Recognition of a UrcA family protein by a nanobody

The target, a UrcA family protein from a Xanthomonadales bacterium: MTSFRKLAACALLVPVLAMDASAQPLDPDPVVLPLEARTCNLPNAPMRVPPDADFDLLAKAKPGIAEFQQDMLAYRACLDTAGKSDSLSDGNRVALTQAYNYSVEMEERIAEQFNIAVRNYKARQEEAQD

The starting nanobody: QVQLVESGGGLVQAGGSLRLACIASGRTSSIATMAWFRQAPGKEREFVAAISLLSGKTYYGESVKGRFTISRDNAKNTVYLQMNRLKPEDTAVYFCAASKTGLILIDEPDRYDFWGQGTQVTVSS

The site lay on the target's helices, where nonpolar Ile65, Val104, Phe114 and Val118 sat among polar and charged residues. From the binder's CDR2 loop, Ser52 and Ser55 hydrogen-bonded to target Glu108, while Leu54 rested on Val104. In CDR3, Thr101, Ile104 and Leu105 together covered target Lys62, Ile65, Gln69, Phe114 and Val118, and the backbone at 103 and 105 bonded to Asn115. Numbering is sequential along each chain, not by an antibody scheme, and edits always refer to the binder. Nothing was measured experimentally; structures and binding effects alike are computational predictions.

1. Tyr59 to Asp and Gly102 to Leu came out ahead of the starting design in the prediction. Tyr59 had lacked a steady partner, whereas Asp formed a salt bridge with target Arg119. Gly102 had only grazed the target, but Leu packed against its Val104, Glu107 and Glu108 and made a backbone hydrogen bond to Gln69. Charge pairing and added burial could each have helped. The candidate became the running best.

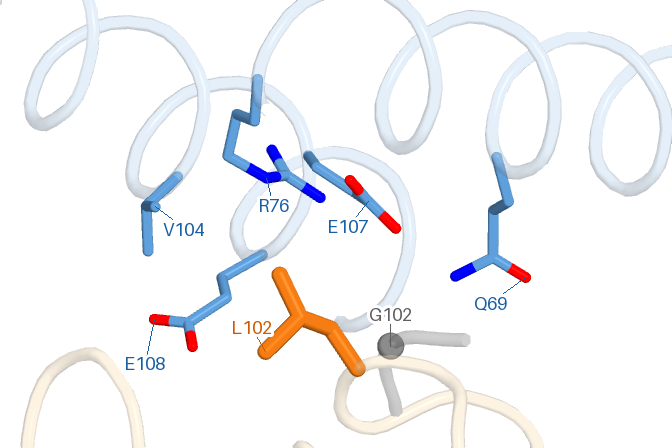
Gly102 to Leu near target Gln69, Val104, Glu107 and Glu108, with the old side chain gray, the new one orange and target residues blue. Each close-up shows one of several predicted models, with close polar atoms joined by dashes; the text goes by what most predictions agree on, which may be fewer bonds.

2. With Ser52 to Val, Thr101 to Ile and Arg111 to Lys, computed binding went down sharply, and no reliable complex emerged. Val could not reproduce serine's hydrogen bond to target Glu108, a plausible cost, while the other two positions had only brushed Gln69.

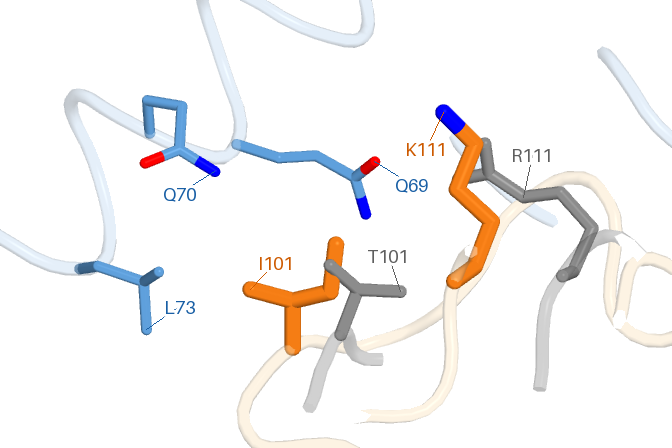
Thr101 to Ile and Arg111 to Lys, with target Gln69, Gln70 and Leu73.

3. Ser52 to Gly and Asp107 to Thr made the nanobody far less likely to bind, by the model, which could not place it with confidence. The edits removed the hydroxyl bonded to target Glu108 and the charge paired with target Arg119. Either loss might have mattered.

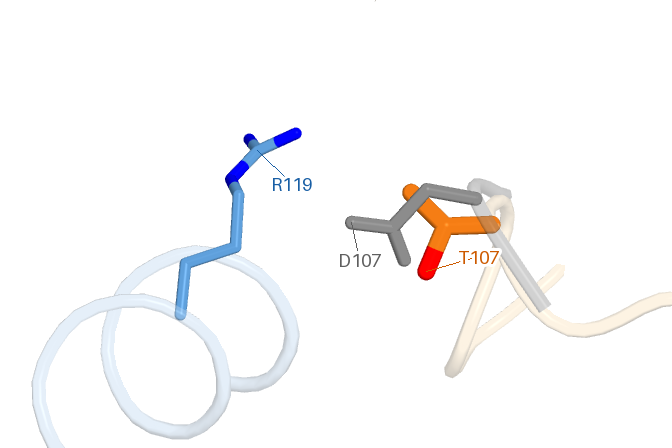
Asp107 to Thr, with target Arg119.

4. Ile104 to Lys with Asp107 to Leu was expected to reduce affinity. Ile104 had nestled against target Ile65, Gln69, Ala111 and Phe114; Lys held no steady contact, probably because this largely nonpolar patch offered its charge no partner. Leu107 traded the Arg119 salt bridge for packing on target Val118 and Lys122, and binder Leu103 lost its backbone bond to Asn115.

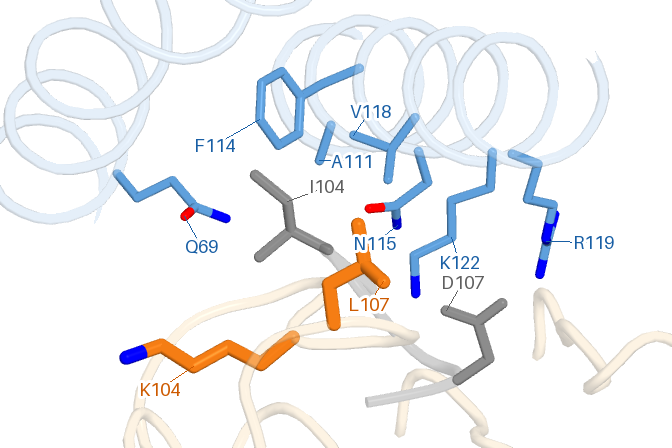
Ile104 to Lys and Asp107 to Leu, with target Gln69, Ala111, Phe114, Val118, Arg119 and Lys122.

5. Ser52 to Arg and Leu102 to Trp were predicted to diminish binding greatly. The old residues had both touched target Glu108, and the new ones gave no dependable pose. Although Arg seemed suited to that acidic surface, two bulky replacements so close together may have crowded it.

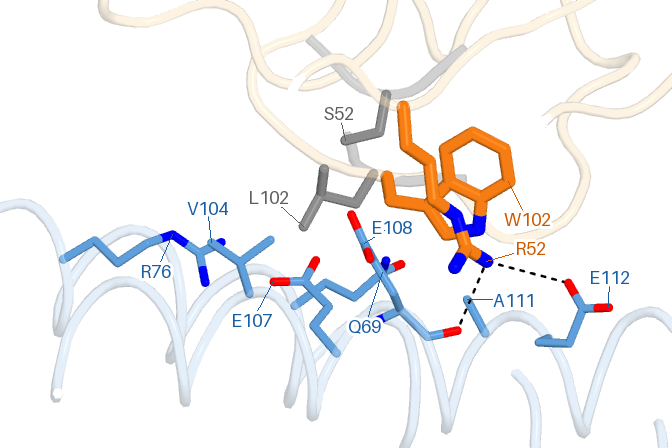
Leu102 to Trp and Ser52 to Arg, with target Gln69, Val104, Glu107, Glu108 and Glu112.

6. For Ser52 to Tyr, Thr101 to Ile and Leu102 to Ile, computed binding went up. Tyr52 gave up the hydrogen bond to target Glu108 but lay across Glu108, Ala111 and Glu112 and bonded to Asn115, so position 52 could evidently accept a large residue. Ile102 kept leucine's contacts, and Ile101 had no steady partner. Binder Ile106 also gained packing on Asn115, and binder Asp107 paired with target Lys122. All three edits entered the running best.

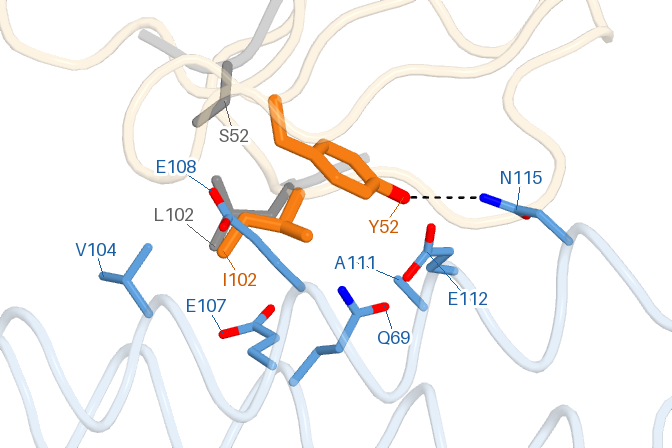
Leu102 to Ile and Ser52 to Tyr, with target Gln69, Val104, Glu108, Ala111, Glu112 and Asn115.

7. The candidate with Lys57 to Glu and Ile104 to Leu fell behind in the prediction. Leu104 kept the same partners, but the charge reversal at 57 broke a salt bridge with target Glu112 and left only a glancing touch on Arg109. Binder Asp59 now sat near the like-charged Glu112, and Leu103 lost its backbone bond to Asn115. Poorer charge matching was the likelier cause.

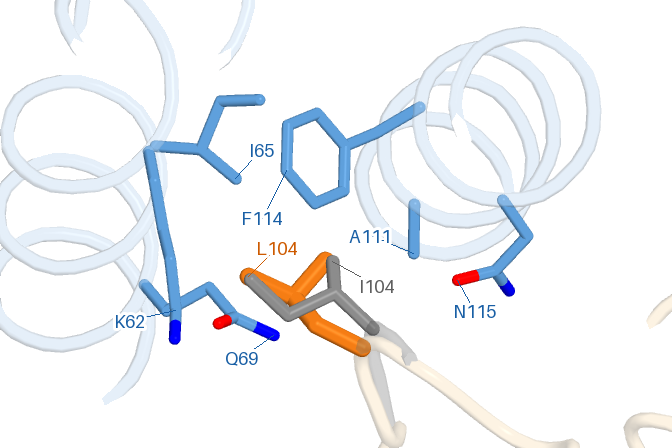
Ile104 to Leu, with target Ile65, Gln69, Ala111 and Phe114.

8. Tyr52 to Ser and Asp107 to Glu were predicted to boost binding. Ser52 surrendered the ring's contacts and regained its hydrogen bond to target Glu108. The longer acid at 107 paired with target Arg119 instead of Lys122. Binder Ile106 added a backbone bond to Asn115, although Ile102 slipped off target Val104. The polar gains may have outweighed the lost packing, and both edits were carried forward.

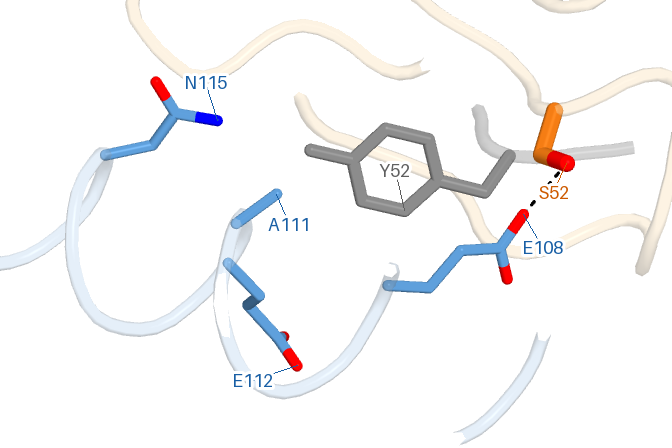
Tyr52 to Ser, with target Glu108, Ala111, Glu112 and Asn115.

9. Ser55 to Gly with Leu105 to Ile came out far behind in the prediction. Gly55 still bonded to target Glu108, now through its backbone. Ile105 retained Phe114 and the backbone bond to Asn115 but lost target Lys62 and Val118, suggesting that leucine's branching, farther from the backbone, fitted better. Binder Arg111 also came near the like-charged Lys62.

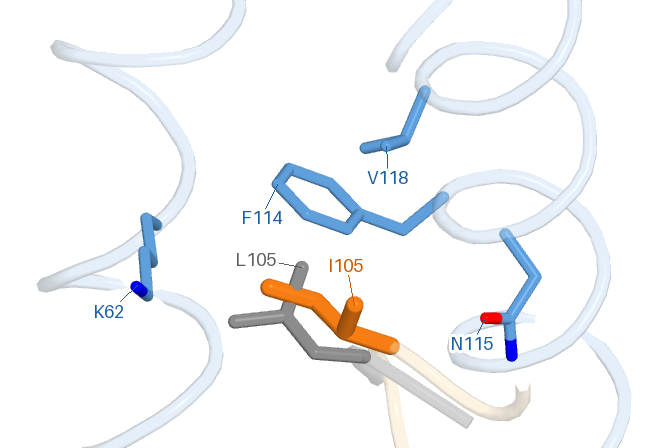
Leu105 to Ile, with target Lys62, Phe114, Asn115 and Val118.

10. Ile102 to Arg and Ile104 to Leu were expected to reduce affinity substantially. Yet Arg102 kept the old contacts and added a salt bridge to target Glu108, while Leu104 added packing on Gln69. Binder Ile106 lost its hold on Asn115, and Arg111 again approached Lys62. Burying the arginine's charge may have cost more than its salt bridge repaid.

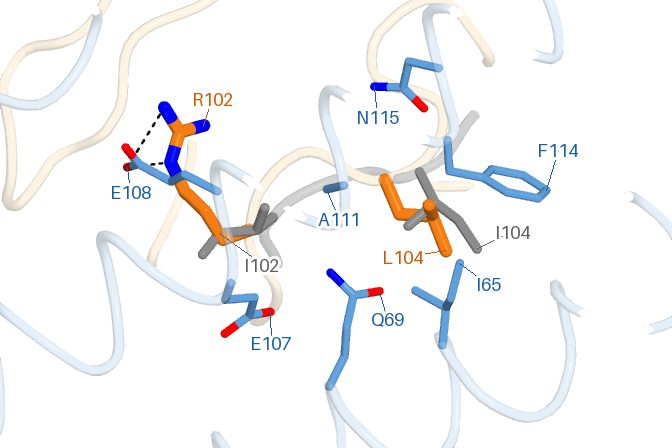
Ile102 to Arg and Ile104 to Leu, with target Ile65, Gln69, Glu107, Glu108 and Phe114.

11. After Ser55 to Tyr and Ile106 to Val, computed binding dropped steeply and the pose became uncertain. Ser55 had bonded to target Glu108, and Ile106 had packed on and bonded to Asn115. A ring may not have fitted at 55, though the shorter Val could also have contributed.

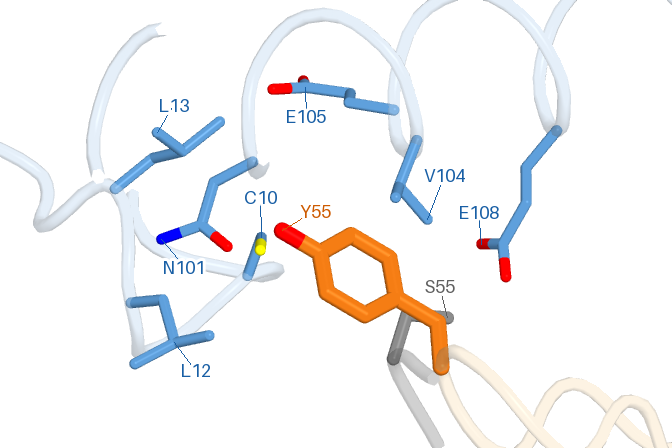
Ser55 to Tyr, with target Asn101, Val104, Glu105 and Glu108.

12. By the model, Leu103 to Ile with Ile104 to His was much less likely to bind. Ile103 preserved the backbone bond to target Asn115, and His104 kept isoleucine's partners while adding packing and a hydrogen bond with Gln69. These contacts did not explain the decline, though a polar ring may have suited the patch around Phe114 poorly.

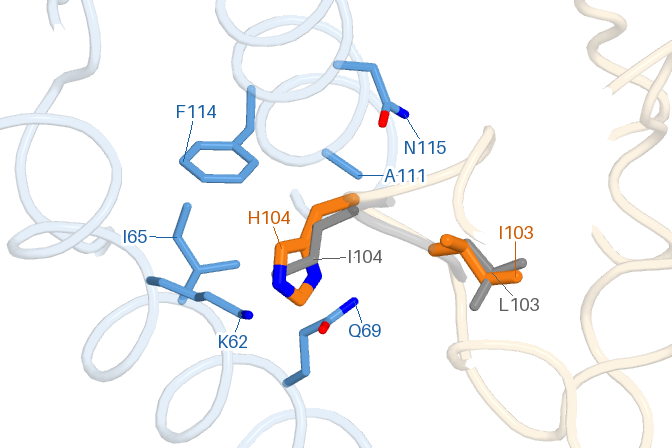
Ile104 to His and Leu103 to Ile, with target Ile65, Gln69, Ala111, Phe114 and Asn115.

13. Leu54 to Tyr, Lys57 to Asn and Leu105 to His were predicted to diminish binding severely, with no trustworthy complex. The edits removed the charge facing target Glu112 and put more polar rings where leucines had met target Val104, Phe114 and Val118. Their separate costs could not be resolved.

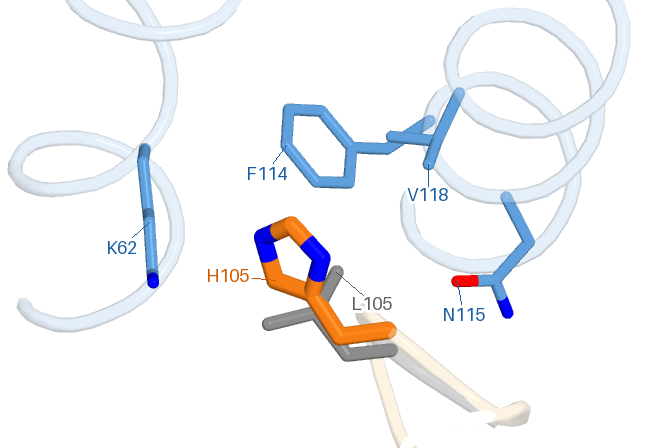
Leu105 to His, with target Lys62, Phe114, Asn115 and Val118.

14. Ile101 to Val and Leu103 to Phe left the candidate well behind in the prediction. Position 101 shifted from target Leu73 to Gln69, and Phe103 kept the backbone bond to Asn115 without gaining any packing. Binder Ile104 moved from Ile65 toward Gln69, and Ile106 left Asn115. The loop seemed to have reseated, but that gave no clear reason for so large a drop.

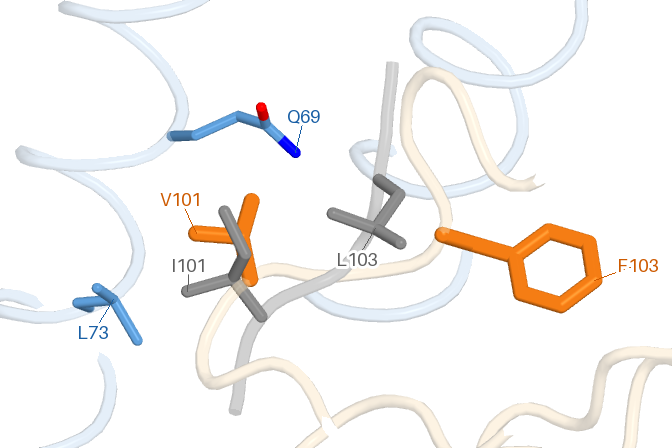
Leu103 to Phe and Ile101 to Val, with target Gln69 and Leu73.

15. With Ser52 to Thr and Ile106 to Lys, computed binding went down markedly, and no convincing pose was found. Thr retained a hydroxyl, but its methyl might have hindered the bond to target Glu108. Lys replaced a nonpolar contact on Asn115 with a positive charge near target Arg119, another possible penalty.

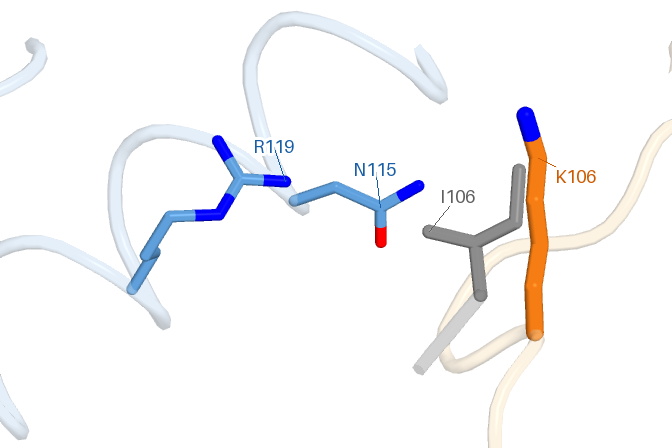
Ile106 to Lys, with target Asn115 and Arg119.

16. Leu105 to Phe and Ile106 to Gly were expected to reduce affinity greatly, and the model could not settle on a pose. Both old residues had made backbone bonds to target Asn115. A larger ring against Phe114 and Val118, next to a flexible glycine, may have unsettled that stretch of CDR3.

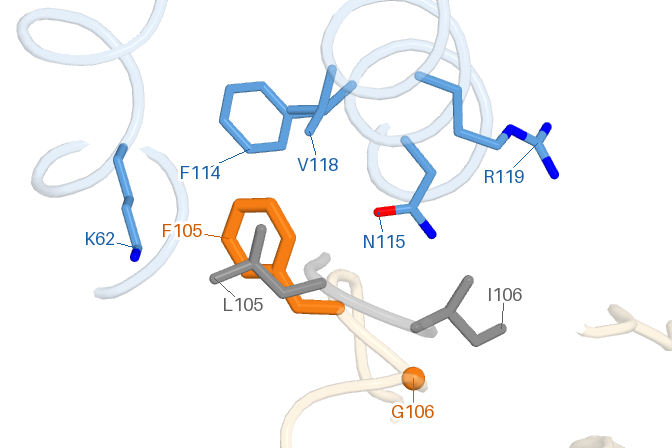
Leu105 to Phe and Ile106 to Gly, with target Phe114, Asn115, Val118 and Arg119.

17. Ile101 to Leu and Ile102 to Leu were expected to enhance affinity. Leu101 left target Leu73 and only skimmed Gln69 and Gln70, but Leu102 recovered packing on target Val104, and binder Leu103 now rested on target Glu108. Closer packing here may have supplied the gain. Binder Ile104 moved off Ile65, Ile106 left Asn115 and Arg111 neared Lys62, so these shifts alone were unlikely to explain the earlier setbacks. This became the running best.

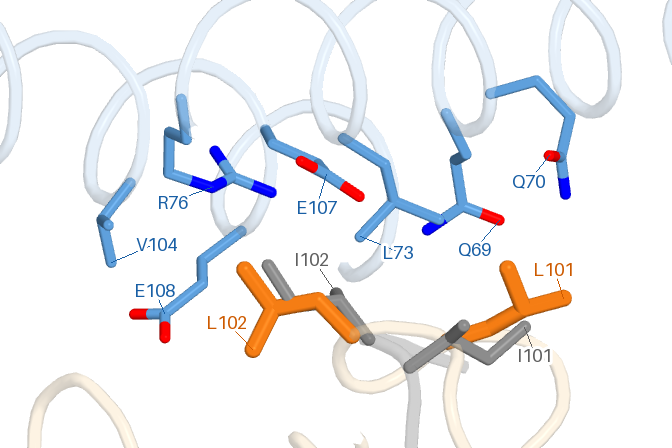
Ile102 to Leu and Ile101 to Leu, with target Gln69, Gln70, Leu73, Val104, Glu107 and Glu108.

18. Ile104 to Leu with Glu107 to Asp left computed binding essentially unchanged. Leu104 kept isoleucine's contacts and added target Ile65, while Asp107 preserved the Arg119 salt bridge. Leucine thus seemed tolerated at 104, casting more suspicion on Glu57 and Arg102 in candidates 7 and 10. Neither edit was kept.

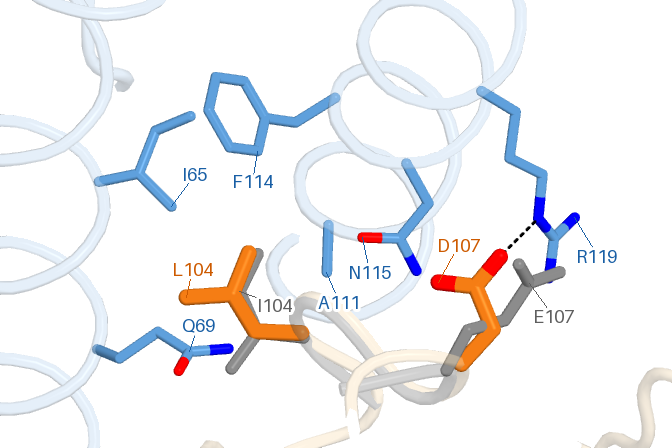
Ile104 to Leu and Glu107 to Asp, with target Ile65, Gln69, Ala111, Phe114 and Arg119.

Candidate 17 was the best overall, with a confidently modelled interface, and came out far ahead of the start in the prediction. Its net edits were Tyr59 to Asp, Thr101 to Leu, Gly102 to Leu and Asp107 to Glu.

The final sequence: QVQLVESGGGLVQAGGSLRLACIASGRTSSIATMAWFRQAPGKEREFVAAISLLSGKTDYGESVKGRFTISRDNAKNTVYLQMNRLKPEDTAVYFCAASKLLLILIEEPDRYDFWGQGTQVTVSS

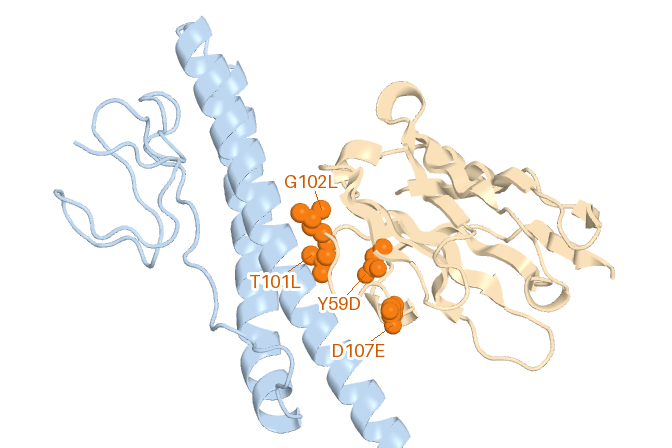
The final complex, with the target pale blue, the binder pale orange and side chains that differ from the start as orange spheres.

The predictions favored an aliphatic CDR3 ridge: Leu102 against target Val104, Glu107 and Glu108, Ile or Leu at 104 against Ala111 and Phe114, and Leu105 against Phe114 and Val118. Backbone bonds held this ridge, from 102 to Gln69 and from Leu103 and Leu105 to Asn115. In CDR2, they favored Leu54 on target Val104 and serines at 52 and 55 facing target Glu108, although Tyr52 was also workable.

Around these contacts, the preferred charges complemented the target: binder Lys57 for Glu112, Asp59 and an acid at 107 for Arg119, and binder Glu108 for Lys122. Because edits always came in groups, individual preferences remained inferences. The predictions argued against removing those charges, placing charged or aromatic residues along positions 102 to 105, or replacing Ile106, and an added hydrogen bond or salt bridge did not by itself signal better computed binding.